Student: Which surface of the target does this binder cover?

Tutor: A patch rich in aromatic side chains, formed by a helical stretch and neighbouring strands and loops of Activator of Hsp90 ATPase homologue 1/2-like C-terminal domain-containing protein. All structures and outcomes here are computed predictions, not assay measurements.

Student: The target sequence is: MIEKTEILNDRLFGVDPATLFDAFADPAKLAAWWGPDGFTNEIHEFDLKPGGRWVILMRTEEGAEFLNHSTFQEVVAPERIVFLHHDPIHVFTLEMDFQPENGGTRLSWRMLMEPNEENIQFKQFIAYANEQNFDRLERVLGLSMASSG

The starting minibinder, 66 residues long, is: MTAEMLRRLASSGTPAGQLISQLSDAALERFAELWNEAQDENGFISRSKLKRLWDELMEMVRESMR

Backbone model:
């Protein structure tokens, strides 16, 4: 069986596409929710256009810092963002689609990574971490999906 | 999963890889053991076990920074 290099996550958010897209397009908002629990962010560069640079410093609560360099490949507001992550060494592409659904927006993430043994085994854990990222996005938008139980 | 594979993942830009980068070599070996115990015979890890692995990773990171 040929291993897949894709990691897929999706979720329906209770806001329209323009509102959801703005949470990515406004760097102050993006910095508030990007990453799973335990990370904070400082955006150094954010040029949201094809070929534009995105440089974000991610920190753990313990103070470790990781400078992430990416290039935006596609930006079609409010429908789609694609970026290529350059650093660290392991390259991935993240394709994000914002589709209207039932009065809200279905956000789809398609992460493409090299099909090496460690990435293939680790996919499940990355997908799990991406769900935390979606939880943080819901919280910054004030959505009550999990909290309204 | 081995400690060497985890060390290579630690150089990636993914947040999970960044957390792993904080672990000592001994903690990496321990996390690899927890990972291998969580996998079934097909390599699948249930959602509840993924949560447990994440919680253990966060605790290991916190302990290593003391």
């Amino acid at each position: 069986m040929i291993e897949k290099t894709e990691i897929l996550n999706d979720r329906l958010f209770g806001v329209d596409p323009a509102t959801l897209f703005d949470a990515f397009a406004d760097p102050a908002k993006l910095a508030a929710w990007w990453g799973p629990d335990g990370f904070t962010n400082e955006i150094h560069e954010f040029d949201l256009k094809p070929g534009g640079r995105w440089v974000i410093l991610m920190r753990t609560e313990e103070g470790a810092e990781f400078l992430n360099h990416s290039t935006f490949q596609e930006v079609v507001a409010p429908e789609r963002i694609v970026f290529l992550h350059h650093d660290p060494i392991h390259v991935f592409t993240l394709e994000m689609d914002f589709q209207p659904e039932n009065g809200g927006t279905r956000l789809s993430w398609r992460m493409l990574m090299e099909p090496n043994e460690e990435n293939i085994q680790f996919k499940q854990f990355i997908a799990y971490a991406n769900e935390q990222n979606f939880d943080r996005l819901e919280r910054v938008l004030g959505l009550s999906m999990a909290s309204s139980g | 999963m081995t400690a060497e594979m985890l060390r290579r993942l630690a150089s990636s830009g993914t947040p999970a890889g960044q957390l792993i980068s904080q672990l000592s070599d001994a903690a990496l070996e321990r996390f690899a053991e927890l990972w291998n115990e969580a996998q079934d015979e097909n390599g699948f890890i249930s959602r509840s076990k993924l949560k447990r692995l994440w919680d253990e990773l966060m605790e290991m990171v916190r302990e290593s920074m003391r």

Each round mutates the best design so far, the baseline, and is compared with it. What does I45R do in round one?

Tutor: It is predicted to be tolerated, and the baseline stays. In a binder loop, Ile45 rests against the target's Gln124 and makes a backbone hydrogen bond to it. Arginine keeps neither contact. Changes elsewhere, including a new salt bridge from binder Arg8 to target Glu117, may compensate.

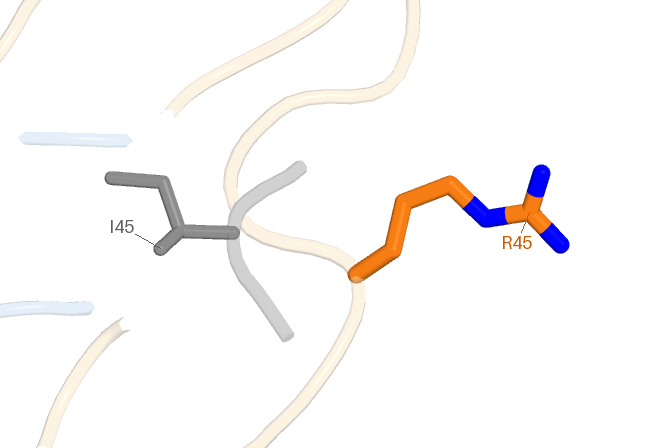
I45R, with the old binder laid onto the new pose: the old side chain is gray, the new one orange, and target residues, blue in close-ups, are here too distant to draw. Throughout, dashed lines are the polar contacts of just the one model drawn; the discussion ignores those that don't recur across predictions.

Student: What about S11R in round two?

Tutor: The variant is a better predicted binder and becomes the baseline. Ser11, in the binder's first helix, only grazes the target's Pro88, Ile89 and His90, and arginine finds no lasting partner in this model. The contacts don't explain the gain.

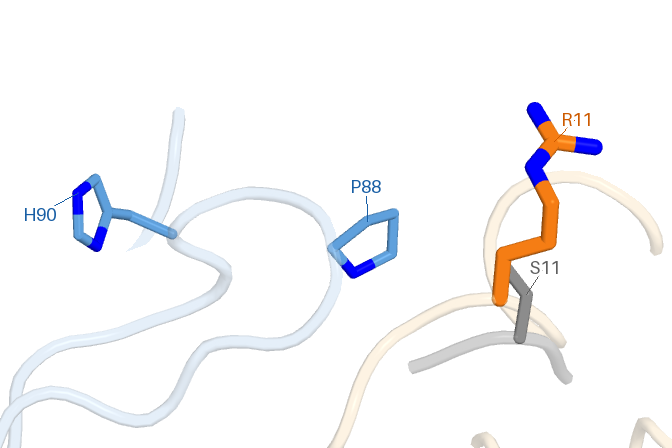
S11R, shown with target Pro88 and His90.

Student: Round three combines I45Y and L53M. How does that fare?

Tutor: The pair is predicted to be damaging and is dropped. Tyr45 preserves the loop's contacts with target Gln124, while Met53, in the binder's fourth helix, meets target Phe125 as leucine does. Binder Gln39 loses a hydrogen bond to target Gln121, which may contribute, but neither mutation can be singled out.

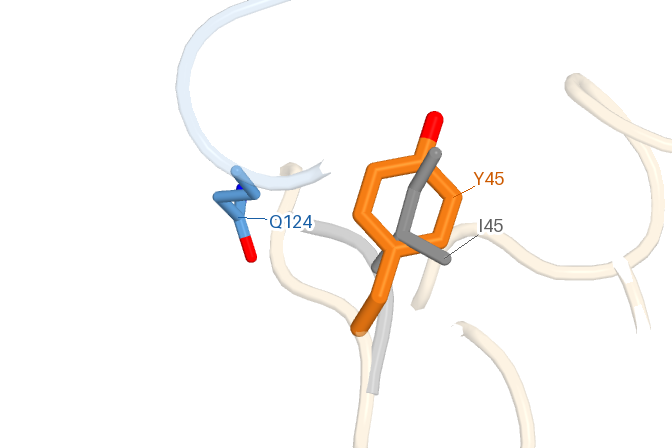
I45Y beside target Gln124.

Student: And Q22H in round four?

Tutor: Predicted binding is about the same, so glutamine stays. Gln22, in the binder's second helix, lies against target Phe66, whereas histidine only brushes that ring and nearby Ala64. Close packing here seems dispensable, although new contacts from the fourth helix to target Asp37 and Gly38 could mask a cost.

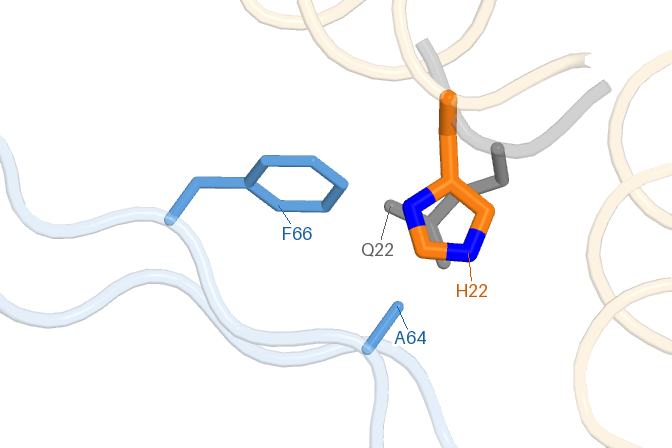
Q22H with target Ala64 and Phe66.

Student: What happens with Q22M and G43N in round five?

Tutor: Together they are predicted to be tolerated, and neither is carried forward. Methionine lays its flexible, nonpolar chain against target Ala64 as well as Phe66. In the binder loop, Asn43 retains glycine's hydrogen bond to target Gln124, plausibly because that bond uses the backbone.

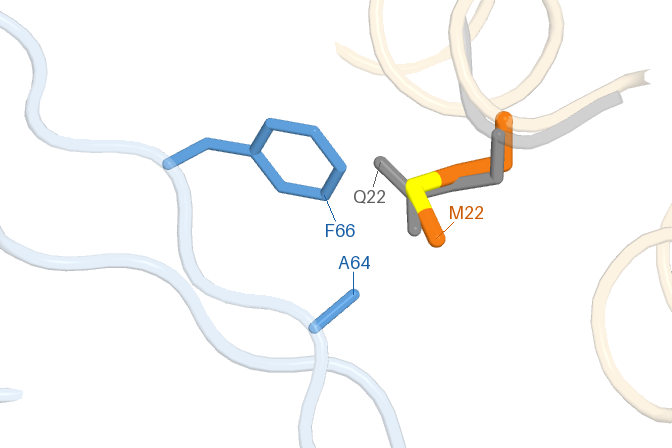
Q22M with target Ala64 and Phe66.

Student: Round six pairs A16P with Q22V. What is the result?

Tutor: A better predicted binder, so both mutations enter the baseline. In the binder's second helix, Ala16 touches target Phe122 and Phe125; proline keeps both and also reaches Ile126 and Ala129. Its compact ring may fill this hydrophobic patch more completely. Valine takes over glutamine's contact with target Phe66. Elsewhere, binder Arg62 gains a salt bridge to target Glu62, while binder Ile20 slips away from target Phe122. Proline's extra packing is an attractive explanation, but no variant separates the two mutations.

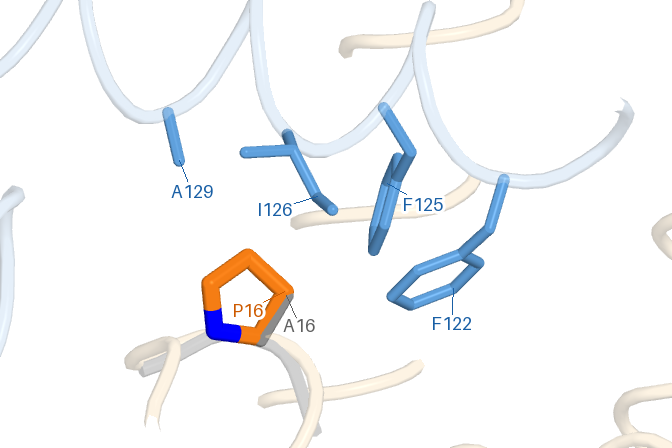
A16P among target Phe122, Phe125, Ile126 and Ala129.

Student: How do L9Y and T14W do in round seven?

Tutor: They make a poorer predicted binder and are discarded. Leu9, in the binder's first helix, contacts target Glu118 and Phe122, and tyrosine adds Asn119 and Ile126. The binder's loop residue Thr14 sits against target Phe92, Met113 and Ile126. Tryptophan keeps Phe92, trades the others for Trp34 and Met111, and hydrogen-bonds to target Asn130. Fitting two bulky rings may strain the interface, and binder Met1 does lose its backbone hydrogen bond to target Gln121. Touching more of the target need not mean fitting it better.

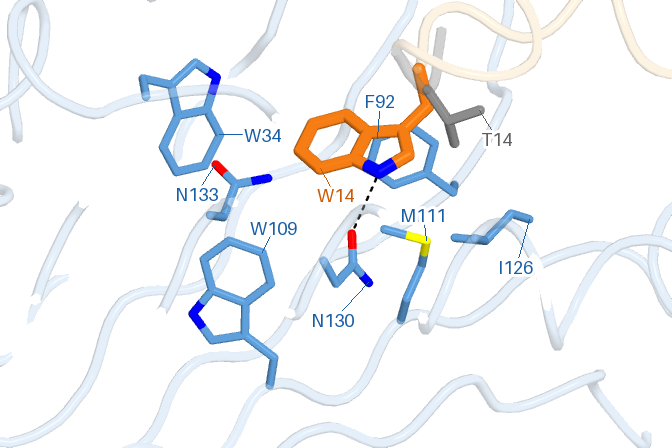
T14W with target Trp34, Phe92, Trp109, Met111, Ile126, Asn130 and Asn133.

Student: And round eight, with Q18F and W35Q?

Tutor: That combination is predicted to be damaging, so the baseline stands. Gln18, in the binder's second helix, touches target Phe66 and hydrogen-bonds to Asn68. Phenylalanine spreads onto target Phe39, Met58 and Pro88 but cannot make that bond. In the binder's third helix, Trp35 covers target Phe122 and Phe125; glutamine gives this up for a hydrogen bond to the backbone of target Gln121. The cost could lie in the lost aromatic packing, the lost bond to Asn68, or both.

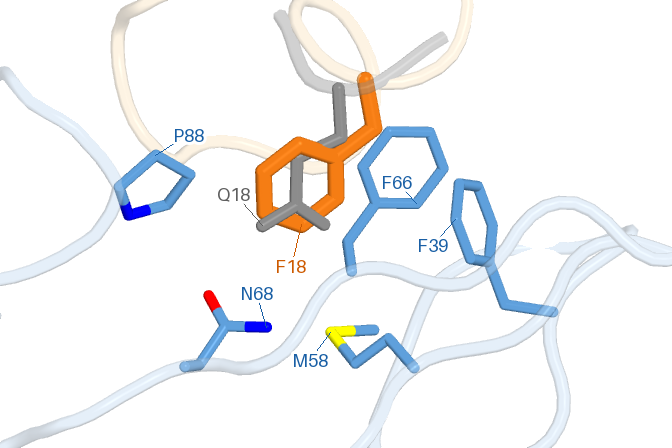
Q18F with target Phe39, Met58, Phe66, Asn68 and Pro88.

Student: What does R11K do in round nine?

Tutor: It is predicted to be tolerated, and arginine is retained. In the current baseline, binder Arg11 leans on target Ile89 and His90. Lysine, also long and positively charged, does likewise and adds a hydrogen bond between its backbone and that of His90, with no evident net benefit.

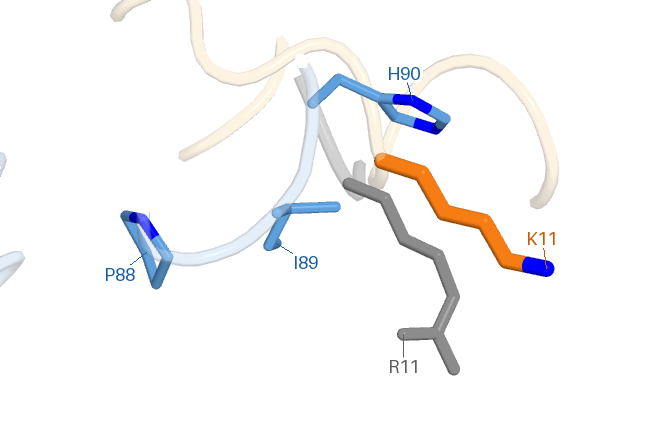
R11K near target Pro88, Ile89 and His90.

Student: Round ten is L9R. How does it compare?

Tutor: This variant is a poorer predicted binder and is set aside. Arginine stays against target Glu118 and hydrogen-bonds to Asn119, but forms no salt bridge and abandons leucine's contact with Phe122. Binder Met1 also loses its bond to target Gln121. A long, charged side chain may be hard to accommodate here without disturbing its neighbours.

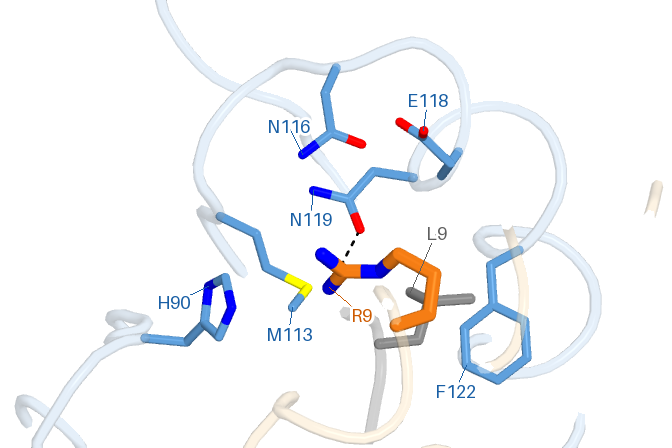
L9R with target His90, Met113, Asn116, Glu118, Asn119 and Phe122.

Student: What about L19Q in round eleven?

Tutor: The mutation is predicted to be damaging, so leucine remains. From the binder's second helix, both side chains reach target Phe39. The difference is probably chemical: leucine suits an aromatic face, whereas glutamine's amide must shed water there without gaining a hydrogen bond to the target.

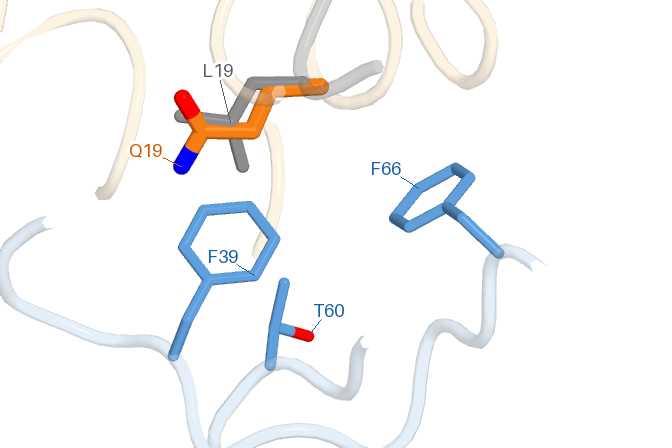
L19Q with target Phe39, Thr60 and Phe66.

Student: And R11Q in round twelve?

Tutor: It is predicted to be neutral, leaving the baseline as it is. Glutamine holds on to target Ile89 but not His90. Since arginine, lysine and glutamine fare alike, positive charge seems unnecessary. All three are longer than serine and more comfortable in a helix, which may matter more.

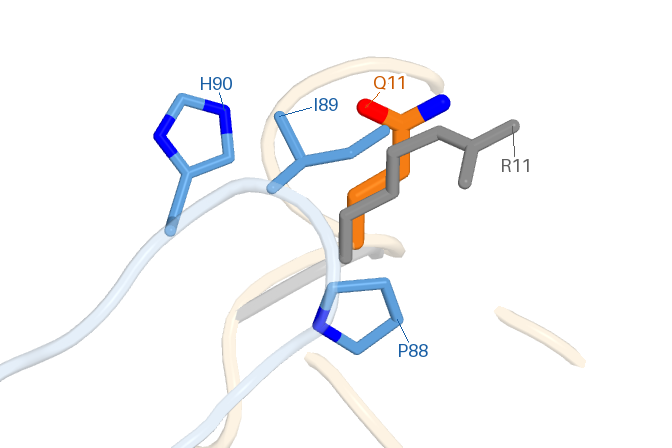
R11Q near target Pro88, Ile89 and His90.

Student: What comes of L9P in round thirteen?

Tutor: Proline is predicted to be tolerated, though it isn't adopted. It loses leucine's packing against target Glu118 and Phe122 and merely skims His90. The contacts don't readily explain this, especially as proline often disrupts helices, but binder Ile20 regaining target Phe122 may help. Arginine's penalty at this position therefore seems to come more from what it introduces than from removing leucine.

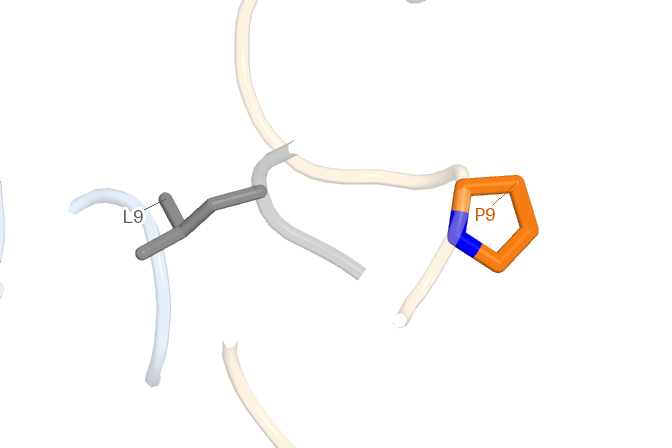
L9P, with the old binder laid onto the new pose and no target residue near enough to draw.

Student: How does I20L fare in round fourteen?

Tutor: It is predicted to be advantageous and joins the baseline. Ile20, in the binder's second helix, hardly reaches target Phe122, whereas leucine settles against it. The two are equal in size, but leucine branches farther from the backbone, which probably places its methyl groups better against the ring and also suits a helix.

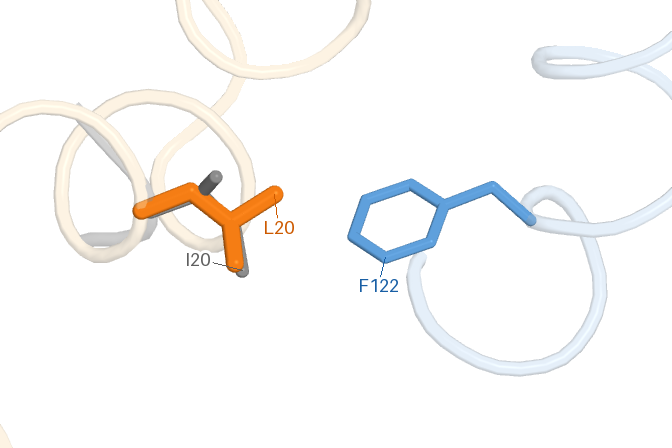
I20L beside target Phe122.

Student: And P15A in round fifteen?

Tutor: The swap is predicted to be tolerated, and proline stays. At the start of the binder's second helix, either residue contacts target Pro36 and Phe39. A small nonpolar side chain appears sufficient there.

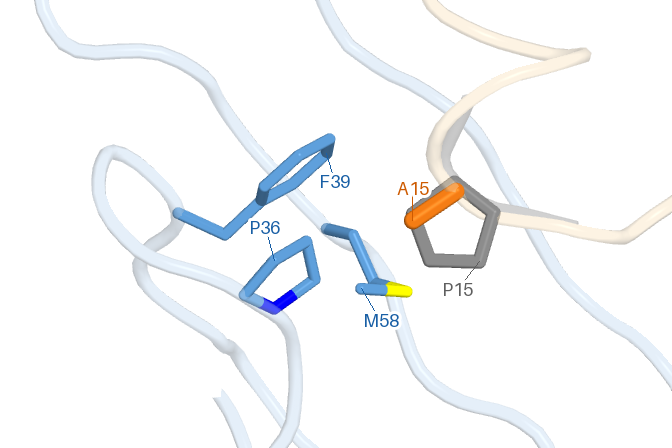
P15A with target Pro36, Phe39 and Met58.

Student: What does L50V do in round sixteen?

Tutor: It gives a poorer predicted binder and is not kept. Leu50, in the binder's fourth helix, spans target Gln124, Phe125 and Tyr128, but the shorter valine misses Gln124. The binder also loses Gly43's backbone hydrogen bond and Ile45's packing with that glutamine, along with Leu53's contact with target Phe125. Leucine's reach may help seat this whole region.

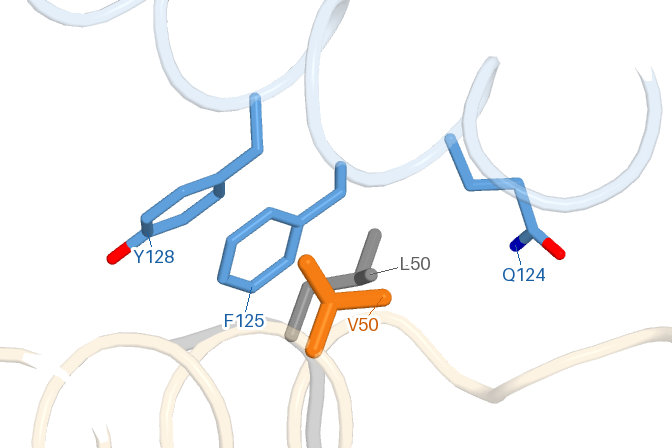
L50V with target Gln124, Phe125 and Tyr128.

Student: Which design is best overall?

Tutor: The one from round fourteen, carrying S11R, A16P, I20L and Q22V. It is a far better predicted binder than the start, with a confidently modelled interface. Its sequence is: MTAEMLRRLARSGTPPGQLLSVLSDAALERFAELWNEAQDENGFISRSKLKRLWDELMEMVRESMR

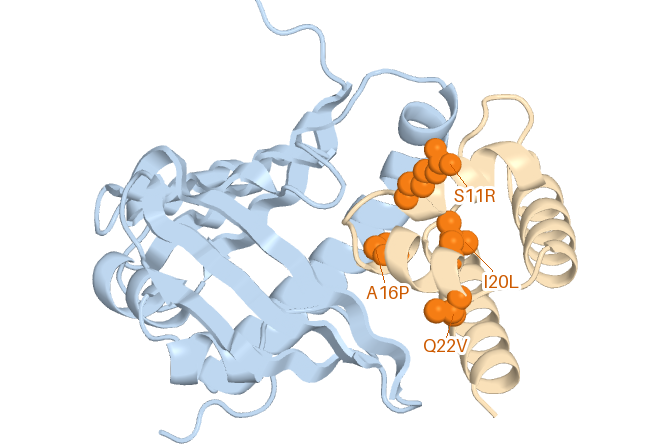
The final complex, with the target pale blue, the binder pale orange and side chains that differ from the start as orange spheres.

Student: So what does this target want from a binder?

Tutor: The predictions favor well-fitted hydrophobic cover over the target's Phe122, Phe125 and Tyr128. On the binder, that means leucine at 20 and 50 and, judging from paired mutations, compact Pro16 and aromatic Trp35. Binder Phe31, Trp54 and Leu57 share this patch but are never varied. Target Phe39 favors nonpolar leucine at binder position 19. Around this core, the preferred design hydrogen-bonds through Gln18 to target Asn68 and through its loop backbone to target Gln124.

Binder position 11 suits a long polar residue, while 15 accepts alanine and 22 accommodates several side chains. The predictions disfavor arginine at 9, polar glutamine at 19 and shorter valine at 50. They also suggest caution with new aromatic rings at 9, 14, 18 and 45, although each appears only alongside another mutation.